# Side-chain swaps in a minibinder against ribonuclease VapC

The target was ribonuclease VapC.

Target sequence: MNELTFVDTNVLVYCRDADERDKQPGAQAWLEALWRFRTGRVSIQVLAEYYVTVTRKLDPGLSVDRARADVATLRAWRPAALDYGALEAAWTIQNRHRLSWWDALIVAAAQRLGCRYLLSEDFQDRQRFEELEVINPFLHAPEKILGLP

Starting binder sequence: SKLGPPLTFLKIGDVAVAVNRAIKAGDKKRTRKATIELQRLLKEFKRMDPDTYGHALEVVAFALSQ

Predicted structure:
């Protein structure tokens, strides 16, 4: 059984950020592995943050039509909705772990999707939220974590 | 090594956007060139990743509708 991995916004952004020469290959290797095995997951929040970042913050950035095509492509990862249940789950996580609101929403989405891993540079590497384990994609190769041949 | 190309699964969208832009610009030479590239990528994608080929076609339709 292939375990699911939730992908944080910045990991997606590194794949498009031409100025991040050191981080882009690692991010790309992770996303290629997750795509191949169909075990990558995202949320609507991640896609919305990605869109704003790549269209408004990167220089050079993506045009609107390319960013929207990226979002459409990532629909294959069954993005979690930001519904009221997501808010309630995030409140519980925020109280327990003292996270920012937006970080608590990310953790809540990953847990509600049943993810084993949260792929992120922004959380502490190897931190656990119950069954969910944070993996920094620039410290760990996908082959080792995912048990790939 | 230099900056890597866009991930393979994102490249279908990139080229479909390029086709749509060329059509909107009325640039027949550019439209033909981009369409040939899109057809090549779709054929390659169908061979290499057949389980997601239907989704790739949906992305192309989305891009061309913009």
């Amino acid at each position: 059984m292939n375990e699911l991995t939730f992908v944080d916004t910045n990991v997606l952004v590194y794949c498009r950020d031409a100025d991040e020469r050191d981080k882009q290959p690692g991010a790309q290797a992770w996303l290629e592995a997750l795509w191949r095995f169909r075990t990558g997951r995202v949320s609507i929040q991640v896609l919305a943050e990605y869109y704003v970042t790549v269209t408004r913050k990167l220089d050079p950035g993506l045009s609107v039509d390319r960013a929207r095509a990226d979002v459409a492509t990532l629909r294959a990862w069954r993005p979690a909705a930001l519904d009221y249940g997501a808010l309630e789950a995030a409140w519980t996580i925020q109280n327990r772990h003292r996270l920012s609101w937006w970080d608590a929403l990310i953790v809540a989405a990953a847990q509600r999707l049943g993810c084993r891993y949260l792929l992120s540079e922004d959380f502490q590497d190897r931190q656990r939220f119950e069954e969910l384990e944070v993996i920094n994609p620039f410290l760990h190769a996908p082959e080792k974590i995912l048990g790939l041949p | 090594s230099k900056l890597g190309p866009p991930l393979t699964f994102l490249k279908i969208g990139d080229v479909a956007v390029a086709v749509n832009r060329a059509i909107k610009a009325g640039d027949k030479k550019r439209t033909r060139k981009a369409t040939i590239e899109l057809q090549r990528l779709l054929k390659e994608f169908k061979r290499m990743d057949p389980d997601t080929y239907g989704h790739a076609l949906e992305v192309v339709a989305f891009a061309l509708s913009q």

Every structure and every effect on binding described here was computed, not measured.

Mutant 1. The binder received p.Asp49Glu and p.Phe62Tyr together. Asp49, in a loop, had hydrogen-bonded to target Trp35 and formed a salt bridge with target Arg38, while Phe62, in helix 3, had rested against target Arg68 and Ala72. The mutant scored below the starting design, which remained the current lead. It could not be placed reliably on the target, so neither swap could be singled out.

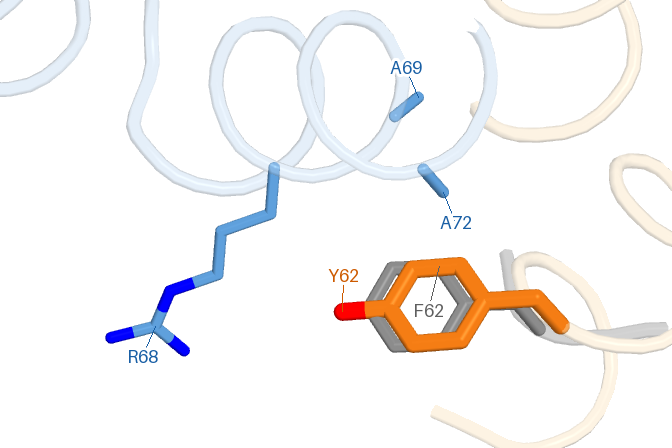
Binder swap p.Phe62Tyr is shown with the old side chain in gray, the new one in orange, and target Arg68, Ala69 and Ala72 in blue. In every panel, a dashed line is a polar contact in that particular model; a bond that most other predictions lack is treated as absent in the text.

Mutant 2. The swap p.Gly4Gln added a side chain at a binder loop position that had made no consistent target contact. Predicted affinity was essentially unchanged, and the swap was dropped. Gln4 found no lasting partner either, which probably explained the lack of effect.

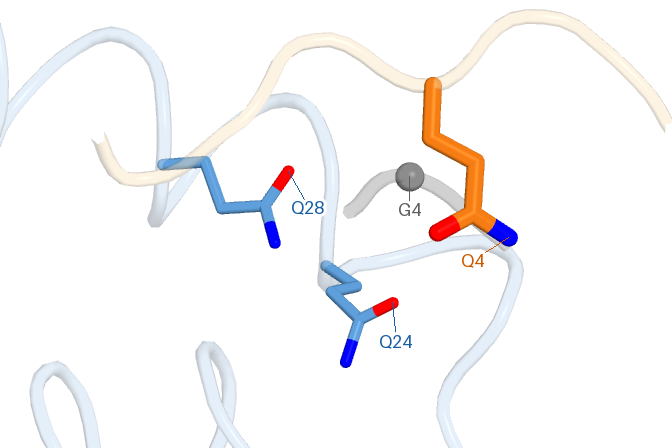
Binder swap p.Gly4Gln is shown with target Gln24 and Gln28.

Mutant 3. In the same loop, p.Leu3Ala shortened a binder residue that had no regular partner on the target. The mutant scored about level with the current lead and was not kept. Ala3 was similarly unengaged, suggesting that leucine's bulk had contributed little.

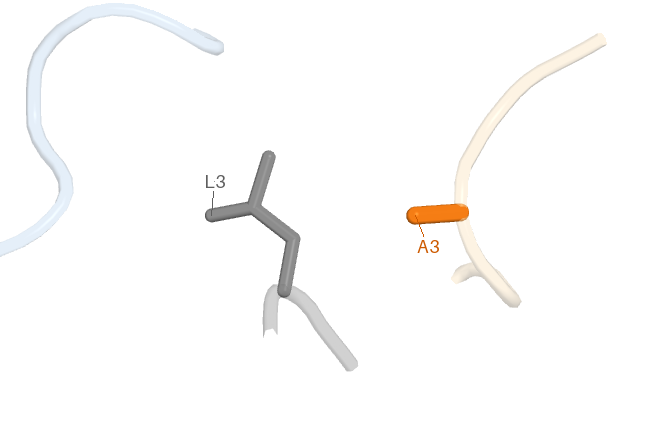
Binder swap p.Leu3Ala is shown with the old binder overlaid on the new pose and no target residue near enough to draw.

Mutant 4. With p.Leu3Met, the same unengaged binder leucine became a longer, more flexible residue. Modelled binding hardly moved, so Leu3 stayed. Met3 only grazed target Gln24 and Pro25, apparently too lightly to matter.

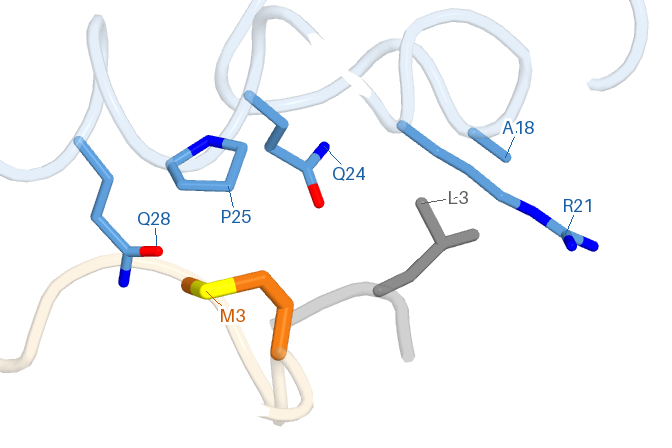
Binder swap p.Leu3Met is shown with target Ala18, Arg21, Gln24, Pro25 and Gln28.

Mutant 5. In binder helix 1, p.Val17Asn replaced a valine that had lain against target Asp65 and Arg66. Predicted affinity fell sharply, and the swap was discarded. No dependable bound arrangement emerged. Even charged residues offer nonpolar carbon atoms for packing, and a polar amide may have covered these poorly. Asparagine's weak tendency to form helices could also have contributed.

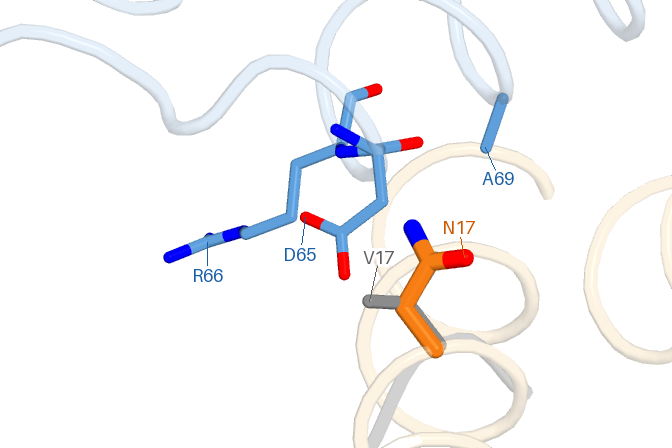
Binder swap p.Val17Asn is overlaid on the earlier design's pose beside target Asp65, Arg66 and Ala69.

Mutant 6. The swaps p.Val59Glu and p.Gln66Asp came as a pair. Binder Val59, in helix 3, had sat against target Thr73, and the binder's terminal Gln66 had just brushed target Arg68. The mutant underperformed heavily in silico and was set aside. Its position on the target was too uncertain to assign contacts. Partly burying a charge at position 59 was a plausible cost, although the swaps were not tested separately.

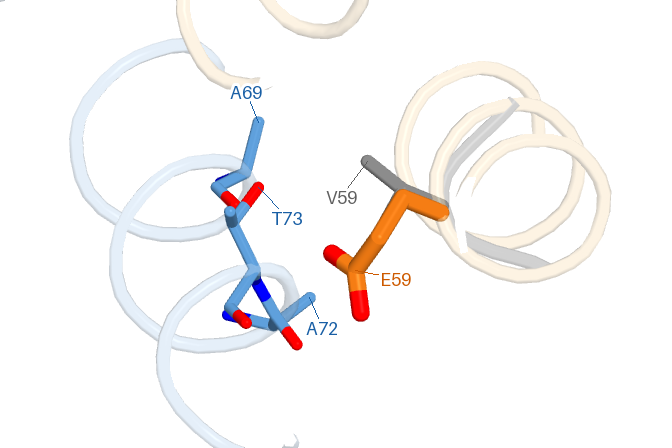
Binder swap p.Val59Glu is overlaid on the earlier design's pose beside target Ala69, Ala72 and Thr73.

Mutant 7. The swap p.Gly4Arg put a long, positive side chain where the binder's glycine had lacked a stable contact. It was predicted to leave binding much as it was, and the current lead stood. Arg4 merely skimmed target Gln24, so, like glutamine, it seemed to have little to hold.

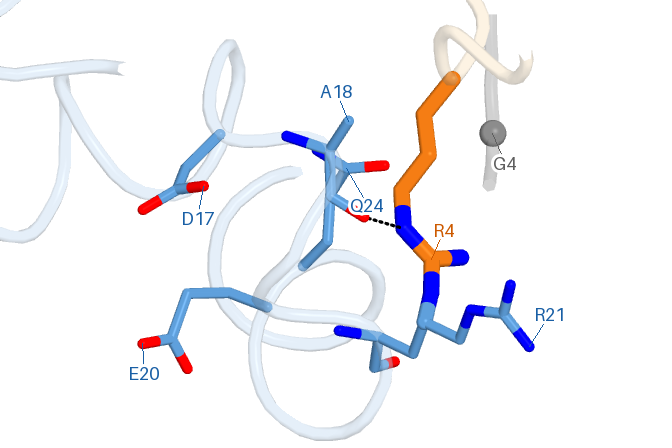
Binder swap p.Gly4Arg is shown with target Asp17, Ala18, Glu20, Arg21 and Gln24, with the old binder overlaid on the new pose.

Mutant 8. This mutant combined p.Arg21Lys and p.Thr52His. Binder Arg21, in helix 1, had made a hydrogen bond to target Ser63 and a salt bridge to target Asp65, while binder Thr52, in helix 3, had touched target Trp35. The pair outperformed the starting design by a wide margin in silico and became the current lead. Lys21 kept no regular contact, whereas His52 still lay against Trp35, perhaps fitting the indole better than the short, branched threonine had. The binder's N-terminal region also resettled. Its Gly4 gained a backbone hydrogen bond to target Glu32 as its Thr8 lost one, its Pro6 met target Leu31 and Glu32, and its Leu7 left target Cys15 and Leu31. This mutant alone could not show which swap was responsible.

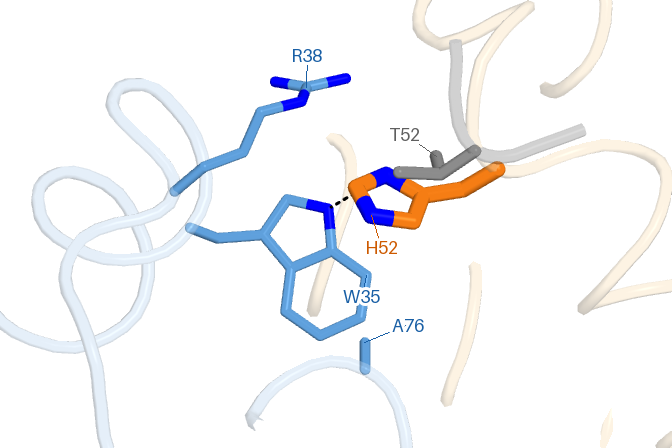
Binder swap p.Thr52His is shown with target Trp35, Arg38 and Ala76.

Mutant 9. At the start of binder helix 1, p.Pro5Asp was paired with p.Leu7Met. Pro5 had lightly touched target Glu32 and Trp35, and Leu7 had leaned on target Gln28 and Glu32. The result scored far below the current lead, and neither swap was kept. Asp5 grazed Glu32, while Met7 lay against target Cys15 and Gln28. Helix 3 gained contacts, but binder Gly4 lost its hydrogen bond and binder Pro6 lost its packing against target Leu31 and Glu32. Repulsion between Asp5 and target Glu32, or the loss of proline's rigidity, may have unsettled this end, though methionine could also have been responsible.

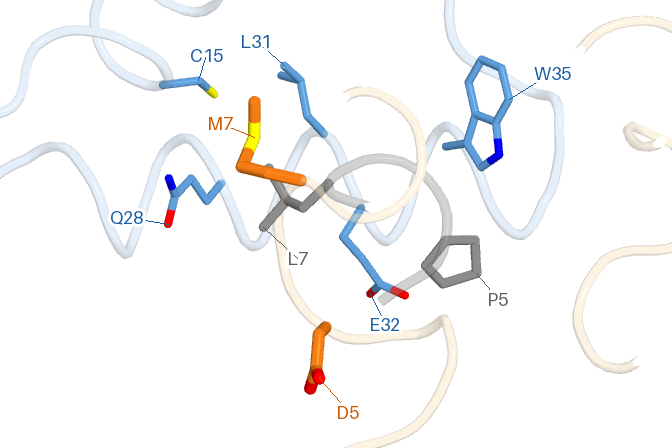
Binder swaps p.Leu7Met and p.Pro5Asp are shown with target Cys15, Gln28, Leu31, Glu32 and Trp35.

Mutant 10. The swap p.Lys21Arg restored the binder's original arginine where lysine had held no steady partner. Predicted affinity stayed about the same, so the current lead retained Lys21. Arg21 regained its hydrogen bond to target Ser63 and its salt bridge to target Asp65, but competition from water may have left these bonds worth little. Because this mutant differed from the start only by p.Thr52His, it identified that swap as the source of the gain in mutant 8.

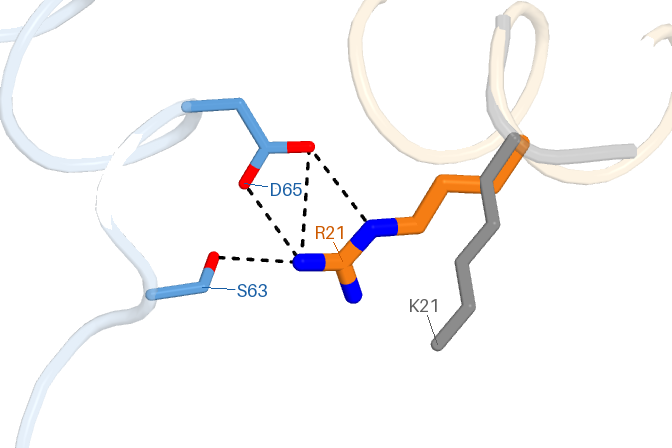
Binder swap p.Lys21Arg is shown with target Ser63 and Asp65.

Mutant 11. In binder helix 1, p.Pro6Phe replaced a proline that had nestled against target Leu31, Glu32 and Trp35. The swap was predicted to improve binding, and this mutant became the current lead. Phe6 kept those neighbours, reached target Leu74 and made a backbone hydrogen bond to Glu32. Binder Leu7 also gained a backbone hydrogen bond to that glutamate, while binder Pro5 settled against target Trp35 and binder Leu10 against target Arg16. The aromatic ring probably filled a hydrophobic patch more fully, and removing proline made a backbone NH available for bonding.

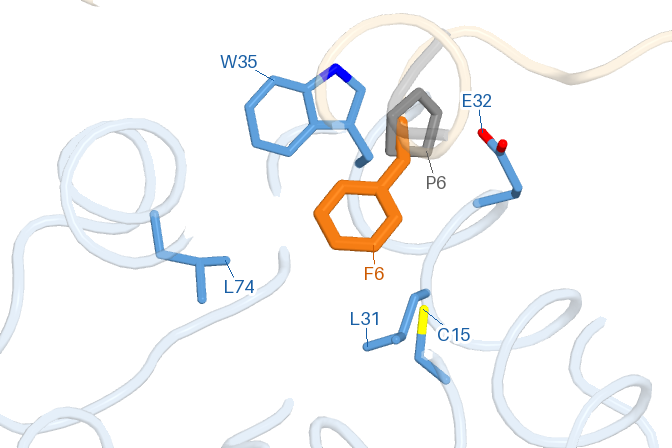
Binder swap p.Pro6Phe is shown with target Cys15, Leu31, Glu32, Trp35 and Leu74.

Mutant 12. The binder next received p.Pro5Asn and p.His52Phe. Pro5 had rested on target Trp35, and His52 had hydrogen-bonded to that tryptophan while lying against it and target Arg38. The mutant underperformed the current lead in silico and was dropped. Asn5 made a backbone hydrogen bond to target Glu32, and Phe52 touched target Trp35, Arg38 and Ala76 without histidine's hydrogen bond. Nearby, binder His55 lost its packing against target Arg75 and Ala76. Position 52 may have been ill suited to a larger, wholly nonpolar ring, but the loss of Pro5 could also have explained the result.

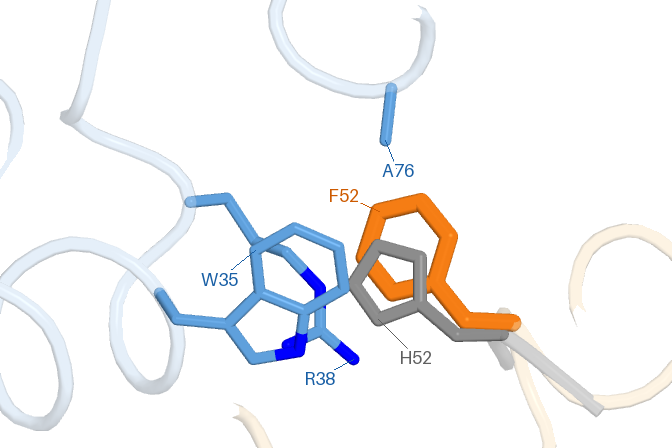
Binder swap p.His52Phe is shown with target Trp35, Arg38 and Ala76.

Mutant 13. The swap p.Asp49Leu changed the binder loop aspartate that had hydrogen-bonded to target Trp35 and paired with target Arg38. It was predicted to impair binding severely, and Asp49 was retained. Leu49 made neither bond and lay against target Arg36 instead. Binder Asp51 and His52 picked up new hydrogen bonds, but binder Gly4, Pro5 and Leu10 lost contacts. The carboxylate had probably served as an anchor that helped position the wider interface.

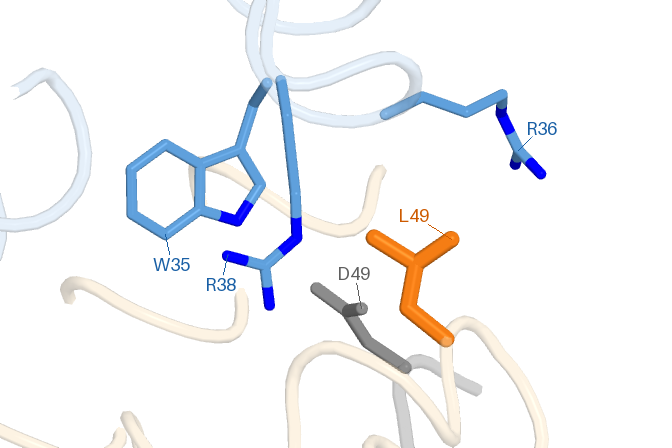
Binder swap p.Asp49Leu is shown with target Trp35, Arg36 and Arg38.

Mutant 14. In binder helix 1, p.Phe6Tyr accompanied p.Phe9His. Phe6 had contacted target Leu31, Glu32, Trp35 and Leu74, and Phe9 had contacted target Trp35 and Thr73. The mutant roughly matched the current lead in silico and was not adopted. Tyr6 preserved the packing and the backbone hydrogen bond to Glu32, while His9 kept the same neighbours and added a hydrogen bond to Thr73. Retaining flat rings at both sites probably preserved the fit, although opposing effects could have cancelled.

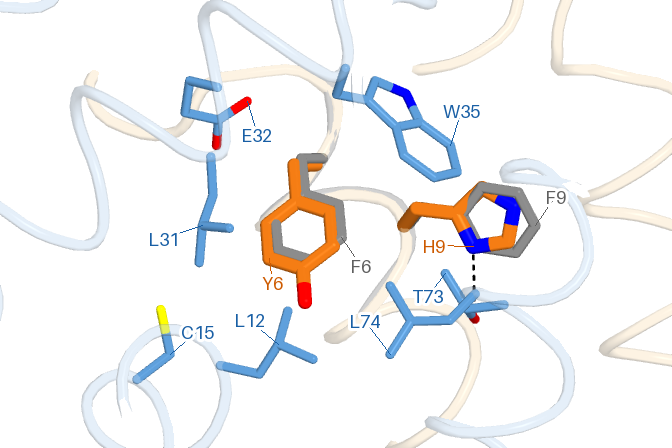
Binder swaps p.Phe6Tyr and p.Phe9His are shown with target residues including Leu31, Glu32, Trp35, Thr73 and Leu74.

Mutant 15. The adjacent swaps p.Asp51Glu and p.His52Asn lay in binder helix 3. Asp51 had formed a salt bridge with target Arg38, while His52 had touched that arginine and both packed against and hydrogen-bonded to target Trp35. Computed binding showed no clear change, and neither swap was carried forward. Glu51 kept the salt bridge and also lay along Arg38, whereas Asn52 retained only the packing against Trp35. Asparagine's flat, polar amide may have stood in for histidine, or Glu51 may have offset a loss.

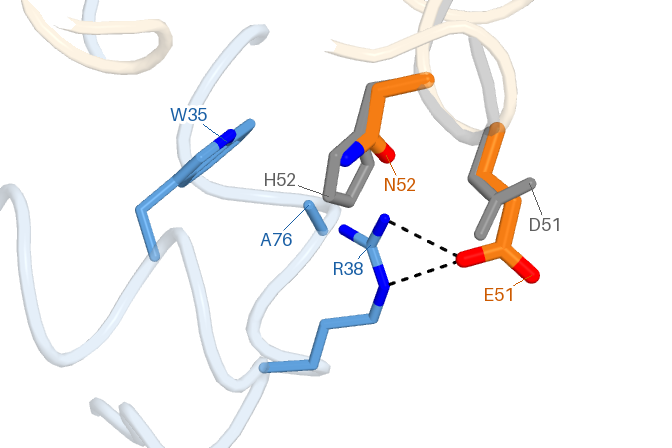
Binder swaps p.His52Asn and p.Asp51Glu are shown with target Trp35, Arg38 and Ala76.

Mutant 16. Late in binder helix 3, p.Phe62Ile replaced a ring that had leaned on target Arg68. The mutant scored on a par with the current lead, which stayed in place. Ile62 made only glancing contact with target Ala72, suggesting that the ring's packing had been dispensable.

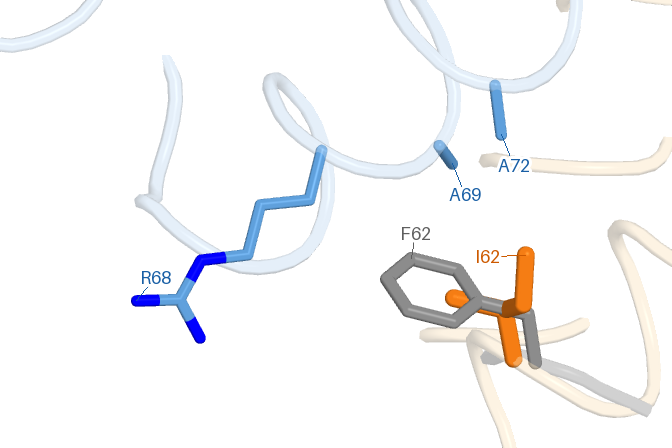
Binder swap p.Phe62Ile is shown with target Arg68, Ala69 and Ala72.

Mutant 17. The swap p.Phe62Met exchanged the same binder ring, beside target Arg68, for a flexible chain. Predicted affinity neither rose nor fell appreciably, and Phe62 remained. Met62 spread across target Arg68, Ala69 and Ala72. Since broader and sparser contact gave similar results, this site appeared tolerant of different nonpolar shapes.

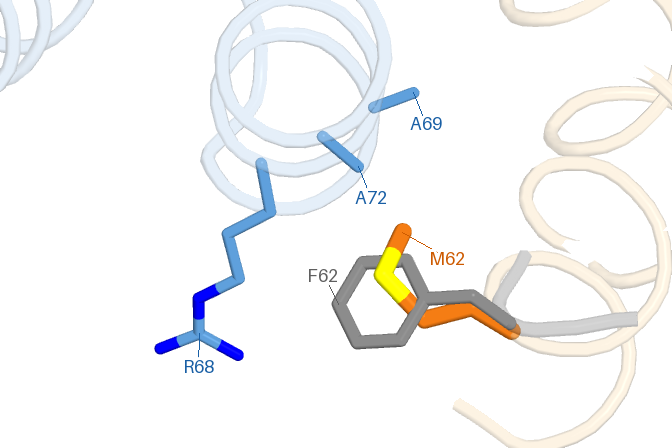
Binder swap p.Phe62Met is shown with target Arg68, Ala69 and Ala72.

The best design overall was mutant 11, which carried p.Pro6Phe, p.Arg21Lys and p.Thr52His. It scored far above the starting design, and its interface was predicted with confidence.

Final binder sequence: SKLGPFLTFLKIGDVAVAVNKAIKAGDKKRTRKATIELQRLLKEFKRMDPDHYGHALEVVAFALSQ

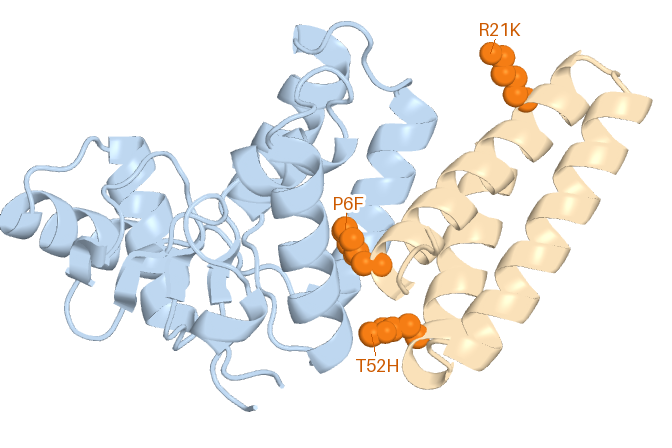
The whole final complex is shown with the target in pale blue, the binder in pale orange, and the side chains that differ from the start as orange spheres.

The predictions favored a binder that surrounded target Trp35 with both packing and polar partners. Binder position 6 did best with an aromatic ring reaching target Leu31 and Leu74, with nearby backbone groups bonding to target Glu32. Phenylalanine served at binder positions 6 and 9, as did the pairing of Tyr6 with His9. At binder position 52, histidine was strongly favored over threonine, and asparagine was tolerated alongside Glu51. Binder position 49 called for aspartate, linking target Trp35 and Arg38, and position 17 for a compact nonpolar residue such as valine.

The clearest swaps to avoid were p.Asp49Leu and p.Val17Asn. Evidence from paired swaps argued, less firmly, against a charge at binder position 59, phenylalanine at 52 and the replacement of Pro5. The single swaps tried at binder positions 3, 4, 21 and 62 made little difference to predicted affinity, even when they added packing or a salt bridge. The modelled gains came instead from a better fit around target Trp35.